# Designing a minibinder against a rubrerythrin diiron-binding domain

The target is a rubrerythrin diiron-binding domain-containing protein from Nitrospinota, possibly a single domain of it.

Target sequence: MESNKETLGTVEGRLDVLRKCIVSEENSVNYYQTLTDKTPEDTDVNKGMRRMYHDLMQEEKKHVTRFRELISQWEQKLKDLENN

Starting binder sequence: SDERRRIRARADQFKRALLRFRRESLDLIERALEDGDDDRALRIFRSSKPEVKRFIKRPERLRDALNRAEDSSQ

This is the structural model for those sequences.
């Protein structure tokens, strides 16, 4: 948000990119949750696989959170531009 | 056995590299957006997703190899 060149159009375009990203990351969270749920806990190998899927899922959740924060910031910028 | 330990260590290495790649990818995307370069952000995002799917197969194959090595032991 370092430029006075932002317009309704440029901000809307950025939000479109961010919304595509967050939908894809939410799908990744669900994918890793499914893999975790399908992997039994009965052996050290399976416990290791579950931990891997869980760690990957947690990383994708951080991405979702960050994209939500960015979307909120740019939605506020859009609102500010509309009020001018 | 030593072979099982080596396979497990390699699988852990792949997991750590994949997590690092995802963290770095997010940082690069955020930087591109801060620079106002939406095309770069989307390119980075689109390139990172197929790589993740490809890399997740490596630890799965190594776990399968570990299972086979254990079944083949006396």
């Amino acid at each position: 948000m370092e430029s006075n060149k932002e317009t309704l159009g440029t901000v809307e375009g950025r939000l479109d990119v961010l919304r595509k990203c967050i939908v894809s990351e939410e799908n990744s969270v669900n994918y890793y949750q499914t893999l975790t749920d399908k992997t039994p806990e009965d052996t050290d190998v399976n416990k290791g696989m579950r931990r891997m899927y869980h760690d990957l899922m947690q990383e994708e959740k951080k991405h979702v959170t960050r994209f939500r924060e960015l979307i909120s910031q740019w939605e506020q910028k859009l609102k500010d531009l509309e009020n001018n | 056995s030593d072979e099982r330990r080596r396979i497990r260590a390699r699988a852990d290495q792949f997991k750590r590299a994949l997590l690092r790649f995802r963290r770095e990818s997010l940082d690069l995307i955020e930087r591109a957006l801060e620079d106002g370069d939406d095309d770069r952000a989307l390119r980075i995002f689109r390139s990172s997703k197929p790589e993740v799917k490809r890399f997740i197969k490596r630890p799965e194959r190594l776990r399968d190899a570990l299972n086979r090595a254990e079944d083949s032991s006396q």

All structures and binding effects are predictions from computer-modelled interfaces, not measurements.

## Round 1: Positions 60 and 63

The starting binder, the first template, receives glutamine in place of Glu60 and alanine in place of Arg63, both in helix 2. Glu60 hydrogen-bonds to target Tyr53, while Arg63 lies against target Val45 and Met49.

The pair is predicted to improve binding, and this design becomes the template. Gln60 keeps the hydrogen bond, both new residues touch target Met49, and binder Asn67 gains a hydrogen bond to target Thr43. Uncharged side chains may suit this largely nonpolar patch, though neither substitution is tested alone.

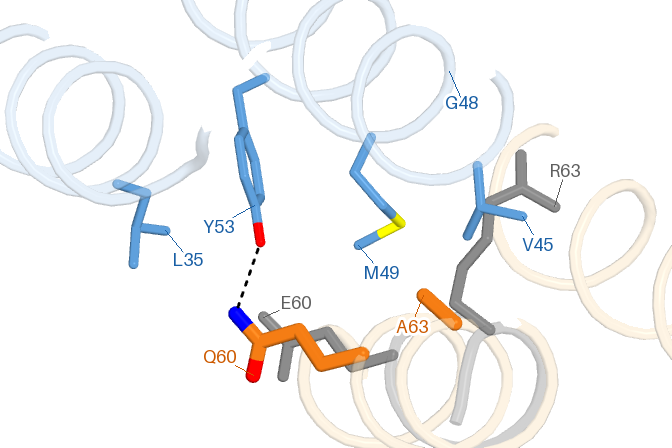
Glutamine in place of Glu60 and alanine in place of Arg63, with old side chains gray, new ones orange, and target residues including Val45, Met49 and Tyr53 blue. The close-ups each come from a single predicted structure, whose polar contacts are dashed; the text follows the consensus of the predictions, so the two can differ.

## Round 2: Positions 23 and 42

This round puts tyrosine in place of Arg23 in helix 1 and methionine in place of Leu42 in helix 2. Arg23 forms a salt bridge with target Glu59, and Leu42 grazes target Val17.

The modelled interaction gets weaker, so the template stays. Met42 settles against target Val17 and Lys20, but Tyr23 hardly reaches the target. Losing the charge pair may outweigh the added packing.

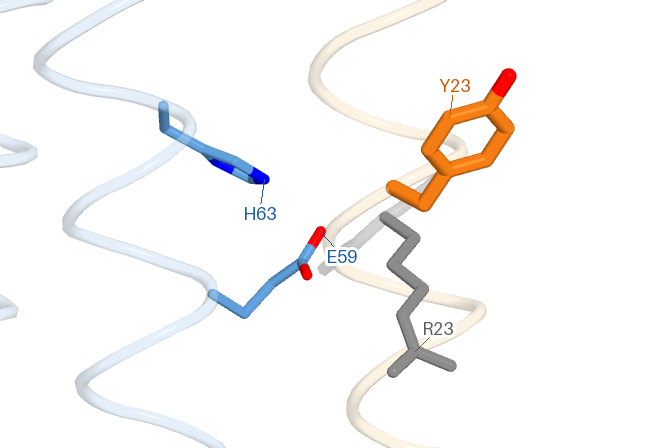
Tyrosine in place of Arg23, beside target Glu59 and His63.

## Round 3: Positions 19 and 56

The binder takes methionine in place of Leu19 and leucine in place of Ile56. Leu19, in helix 1, rests on target Asp55, Leu56 and Glu59; Ile56, in helix 2, sits against target Tyr32, Met52 and Tyr53.

Predicted binding is about the same, and neither substitution is kept. Met19 loses contact with target Asp55, and the new leucine shifts to target Tyr31. Both replacements are hydrophobic and similar in size to the originals, which may explain the tolerance.

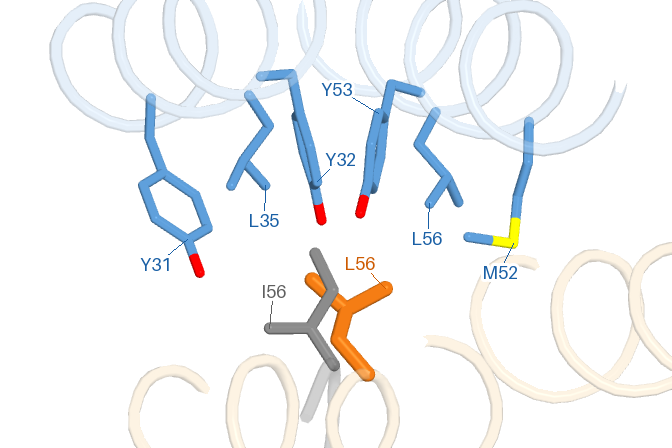
Leucine in place of Ile56, near target Tyr31, Tyr32, Met52 and Tyr53.

## Round 4: Positions 19 and 30

Methionine in place of Leu19 returns, now with valine in place of Glu30, also in helix 1. Leu19 covers target Asp55, Leu56 and Glu59, and Glu30 makes a salt bridge with target Arg66.

The predicted effect is neutral, leaving the template as it is. Met19 again holds target Leu56 and Glu59, while Val30 only skims target Arg66 and Leu70. The salt bridge seems dispensable here, although a new one between binder Lys15 and target Asp55 could compensate.

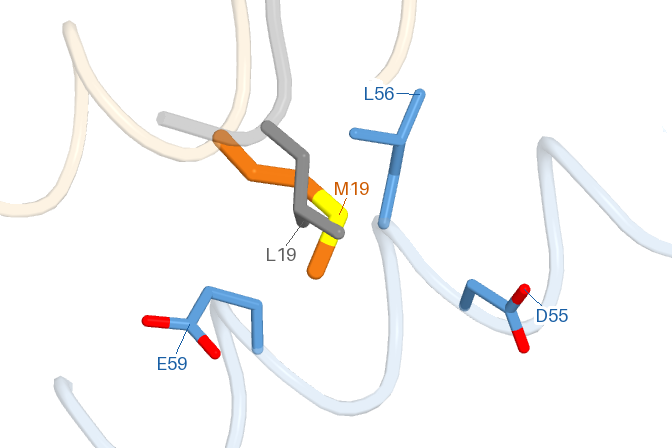
Methionine in place of Leu19, with target Asp55, Leu56 and Glu59.

## Round 5: Positions 45 and 49

Helix 2 gets tyrosine in place of Phe45 and arginine in place of Lys49. Phe45 contacts target Lys20, Cys21, Ser24 and Glu25, and Lys49 hydrogen-bonds to that serine.

This variant is predicted to bind worse and is dropped. Tyr45 retains packing only with target Cys21 and Ser24, and Arg49 loses the hydrogen bond. The larger side chains may fit less well, but their effects cannot be separated.

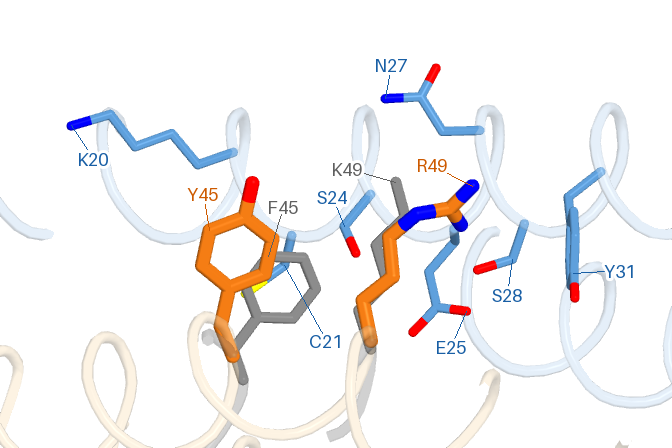
Tyrosine in place of Phe45 and arginine in place of Lys49, near target Cys21, Ser24, Asn27 and Ser28.

## Round 6: Position 26

The substitution is valine in place of Leu26, a helix 1 residue that leans on target His63 and Phe67.

The modelled interaction is essentially unchanged, and leucine stays. Val26 reaches the same two residues, suggesting that a smaller hydrophobic side chain is enough here.

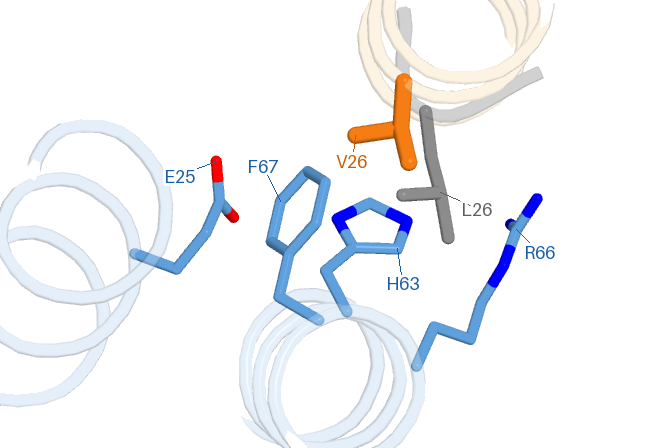
Valine in place of Leu26, facing target His63, Arg66 and Phe67.

## Round 7: Position 70

Arginine in place of Glu70 reverses a charge near the end of helix 2, where the glutamate brushes target Thr43 and Val45.

The design is predicted to bind about as well as the template, which is retained. Arg70 makes only marginal contact with target Thr43 and Asp44, so the position is probably too peripheral to matter much.

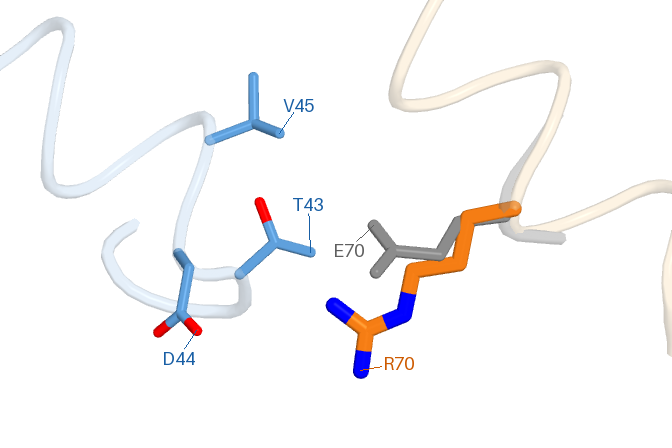
Arginine in place of Glu70, by target Thr43, Asp44 and Val45.

## Round 8: Positions 19 and 36

This round combines asparagine in place of Leu19 with glutamate in place of Gly36. Leu19 packs against target Asp55, Leu56 and Glu59; Gly36, in the loop between the helices, just reaches target Arg14.

The predicted effect is strongly negative, and both are discarded. The binder cannot be placed reliably on the target, so its new contacts are unknown. Asparagine may remove needed hydrophobic packing, or the loop may depend on glycine's flexibility.

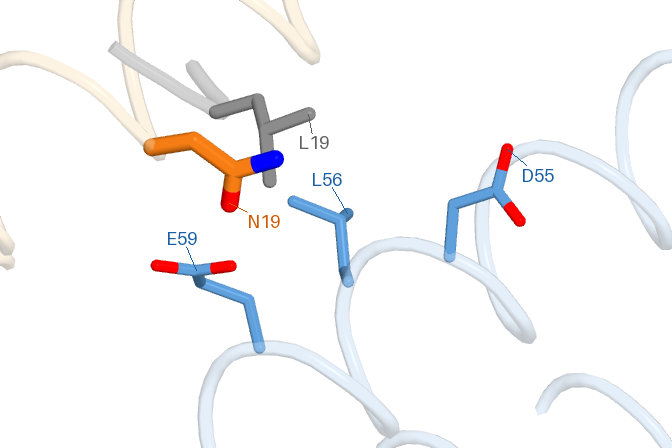
Asparagine in place of Leu19, with target Asp55, Leu56 and Glu59.

## Round 9: Positions 8 and 56

Here the binder has tyrosine in place of Arg8 and glutamate in place of Ile56. Arg8, in helix 1, grazes target Val45, while Ile56 nestles against target Tyr32, Met52 and Tyr53.

The modelled interaction gets much weaker, and the template stands. Tyr8 packs against target Val45. Glu56 hydrogen-bonds to target Tyr31 and Tyr32 but leaves Met52 and Tyr53. Placing a charge in this hydrophobic patch plausibly costs more than those bonds repay, although Tyr8 may contribute.

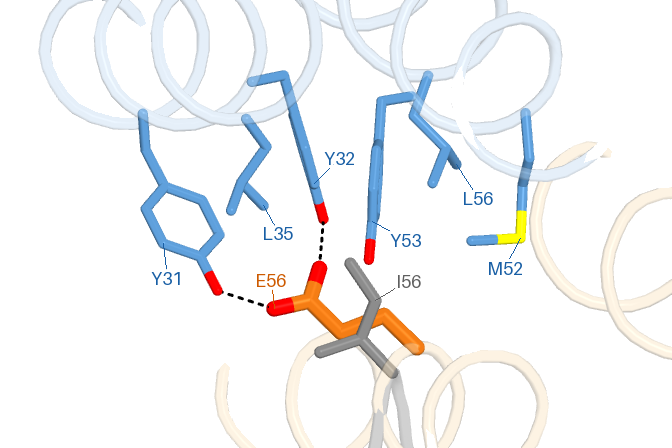
Glutamate in place of Ile56, near target Tyr31, Tyr32, Met52 and Tyr53.

## Round 10: Position 30

Tyrosine goes in place of Glu30, which lies along target Arg66 and pairs with its charge.

The substitution is predicted to impair binding and is not kept. Tyr30 rests on target Arg66 and Leu70 without a salt bridge. Valine also lacks that bridge and is tolerated in round 4, so the ring's bulk may be the trouble.

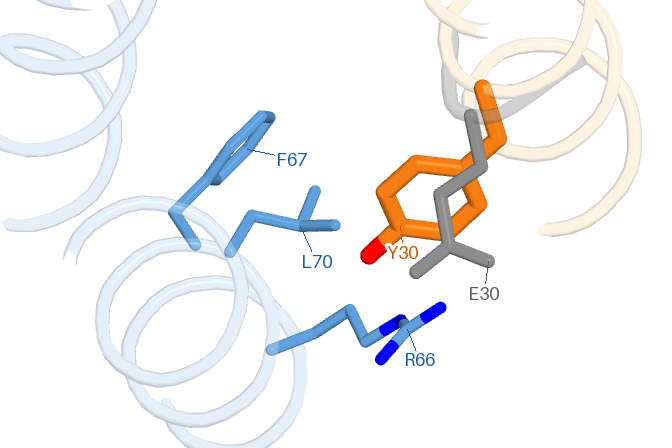
Tyrosine in place of Glu30, beside target Arg66, Phe67 and Leu70.

## Round 11: Position 56

The only change is lysine in place of Ile56, the binder's contact with target Tyr32, Met52 and Tyr53.

This design is predicted to bind far worse and is set aside. Lys56 packs only against target Tyr31. Leucine makes a similar shift in round 3 without a penalty, so the likely problem is charge in a hydrophobic site, consistent with glutamate in round 9.

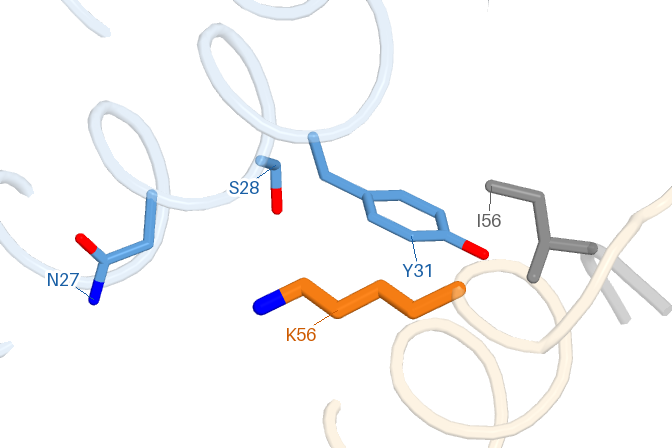
Lysine in place of Ile56, with the old binder overlaid on the new pose, near target Asn27, Ser28 and Tyr31.

## Round 12: Positions 15 and 23

Helix 1 receives alanine in place of Lys15 and lysine in place of Arg23. Lys15 touches target Met52, and Arg23 forms the salt bridge with target Glu59.

The modelled interaction gets stronger, and both substitutions enter the template. Ala15 still touches the methionine, and Lys23 keeps the bridge, though it sits near the like-charged target Lys62. The contacts do not explain the gain, and neither substitution can be credited alone.

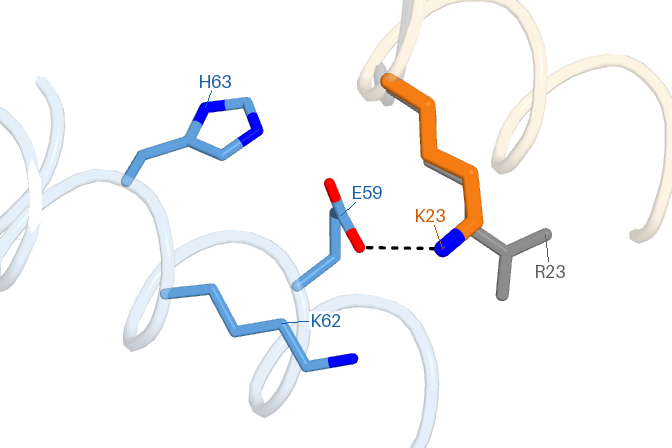
Lysine in place of Arg23, with target Glu59, Lys62 and His63.

## Round 13: Position 15

Next comes proline in place of Ala15, which faces target Met52 from within helix 1.

Proline is predicted to impair binding severely, so alanine remains. The methionine contact survives, but binder Lys23 loses its salt bridge and binder Ile56 trades target Tyr32 for Tyr31. Proline cannot donate a backbone hydrogen bond and probably distorts the helix, disturbing distant contacts.

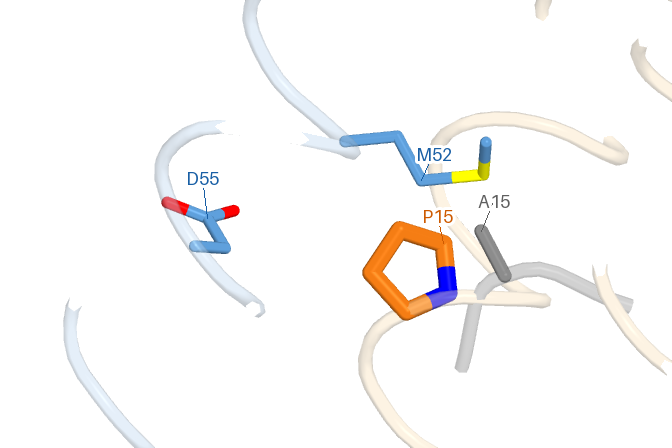
Proline in place of Ala15, next to target Met52 and Asp55.

## Round 14: Position 1

Asparagine in place of Ser1 alters the binder's N-terminus, which has no lasting contact with the target.

The predicted effect is negligible, and serine stays. Asn1 finds no stable partner either, presumably because it lies outside the interface.

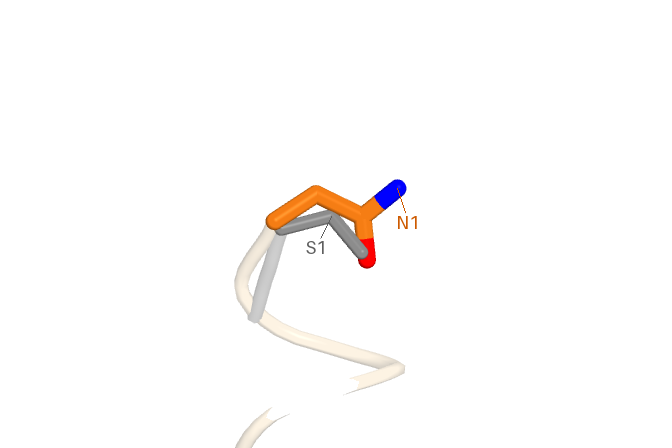
Asparagine in place of Ser1, with no target residue close enough to show.

## Round 15: Position 26

This round tries phenylalanine in place of Leu26, which contacts target His63 and Phe67.

Predicted binding holds level, and the template is unchanged. Phe26 keeps both partners and adds target Arg66, but binder Ile29 loses its contact with target Phe67. The ring may simply redistribute the packing.

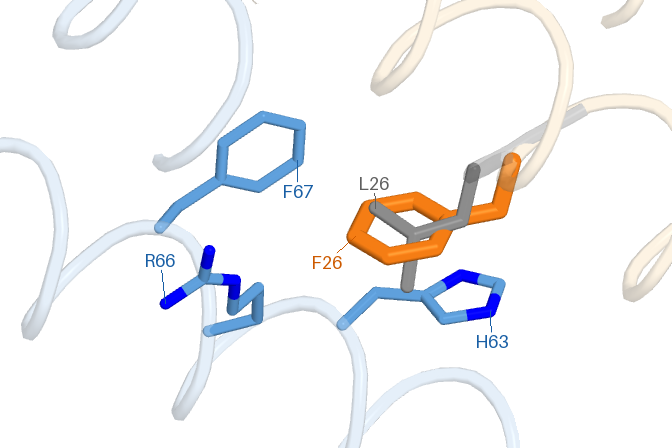
Phenylalanine in place of Leu26, against target His63, Arg66 and Phe67.

## Round 16: Positions 46 and 56

Helix 2 takes alanine in place of Arg46 and valine in place of Ile56. Arg46 lightly contacts target Lys20, while Ile56 packs against target Tyr32, Met52 and Tyr53.

Together they have a large negative predicted effect, and neither is carried forward. Ala46 has no consistent partner, and Val56 only skims the aromatic patch. Valine, one carbon smaller than isoleucine or leucine, may be too short, though losing Arg46 could also matter.

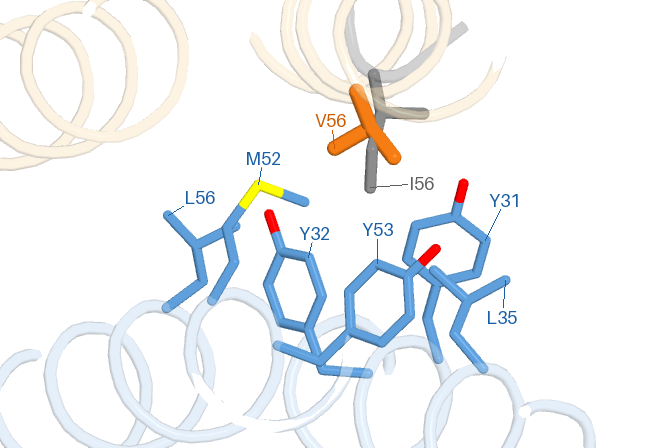
Valine in place of Ile56, near target Tyr31, Tyr32, Leu35, Tyr53 and Leu56.

## Round 17: Positions 8 and 45

Glutamine in place of Arg8 accompanies tyrosine in place of Phe45. Arg8 brushes target Val45, and Phe45 lies on target Lys20, Cys21 and Ser24.

The variant is predicted to bind much worse, so the template holds. Gln8 stays marginal. Tyr45 hydrogen-bonds to target Ser24 and the Cys21 backbone, but binder Lys23 loses target Glu59. Accommodating the hydroxyl may displace the binder; that would fit round 5, though Tyr45 is never tested alone.

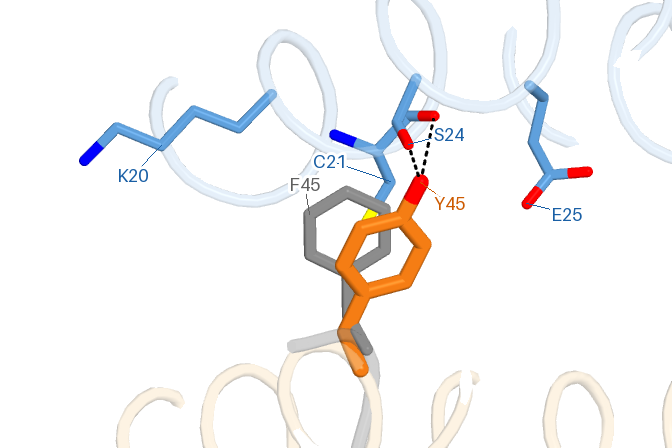
Tyrosine in place of Phe45, with target Lys20, Cys21, Ser24 and Glu25.

## Round 18: Position 45

The binder now gets glutamine in place of Phe45, whose ring covers target Lys20, Cys21 and Ser24.

The predicted effect is positive, making this the new template. Gln45 still packs against target Cys21 and Ser24 and adds a hydrogen bond to target Glu25, while binder Leu42 takes up target Lys20. A slim, flexible amide probably suits this partly polar surface better than either aromatic ring.

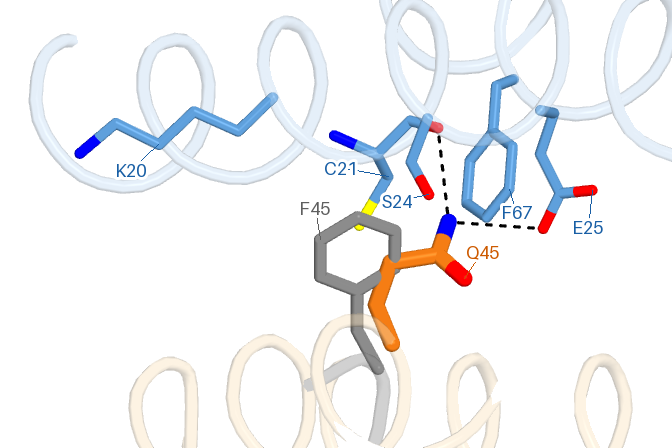
Glutamine in place of Phe45, beside target Lys20, Cys21, Ser24 and Glu25.

## Round 19: Position 26

Phenylalanine in place of Leu26 is tried on the updated template, where the leucine touches target His63, Arg66 and Phe67.

The modelled interaction stays about as strong, and leucine is retained. Phe26 meets the same three residues while binder Lys23 loses its salt bridge, so extra bulk again appears to offer no net gain.

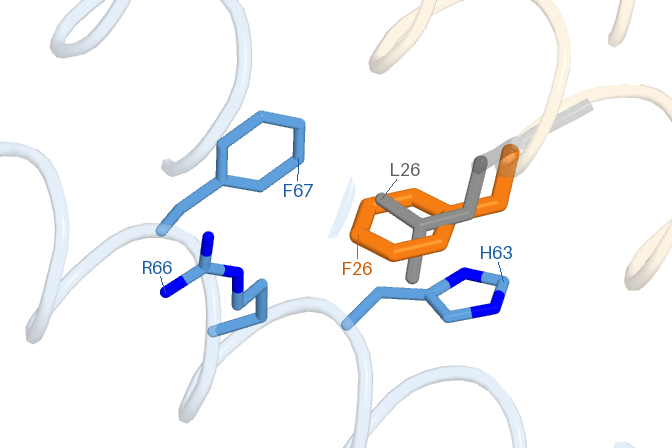
Phenylalanine in place of Leu26, with target His63, Arg66 and Phe67.

## The final design

The best design is the template from round 18: SDERRRIRARADQFARALLRFRKESLDLIERALEDGDDDRALRIQRSSKPEVKRFIKRPQRLADALNRAEDSSQ

It carries Ala15, Lys23, Gln45, Gln60 and Ala63 from rounds 1, 12 and 18. It is predicted to bind far better than the starting binder, and its interface is modelled with confidence.

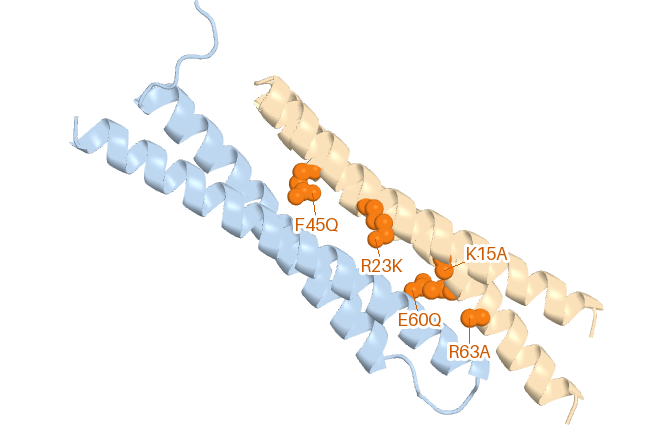
The final complex, with the target pale blue, the binder pale orange and side chains that differ from the start as orange spheres.

## What this target wants from a binder

The predictions favor a hydrophobic center. Binder position 56 suits isoleucine against target Tyr32, Met52 and Tyr53, with leucine apparently tolerated. Position 19 suits leucine or methionine against target Leu56, and position 26 accepts valine, leucine or phenylalanine against target His63 and Phe67.

Around that center, they favor glutamine at binder position 45, reaching target Glu25, and probably a positive charge at 23, facing target Glu59. Binder Gln60 and Ala63 are favored as a pair beside target Met49, and Ala15 is favored together with Lys23. The final model also has salt bridges from binder Arg22 to target Glu25 and Glu60, and from binder Asp38 to target Arg14, though neither position is varied.

The predictions argue against charge at binder position 56, proline at 15 and tyrosine at 30. Valine at 56, asparagine at 19 and tyrosine at 23 or 45 also look unfavorable, but that evidence comes only from paired substitutions.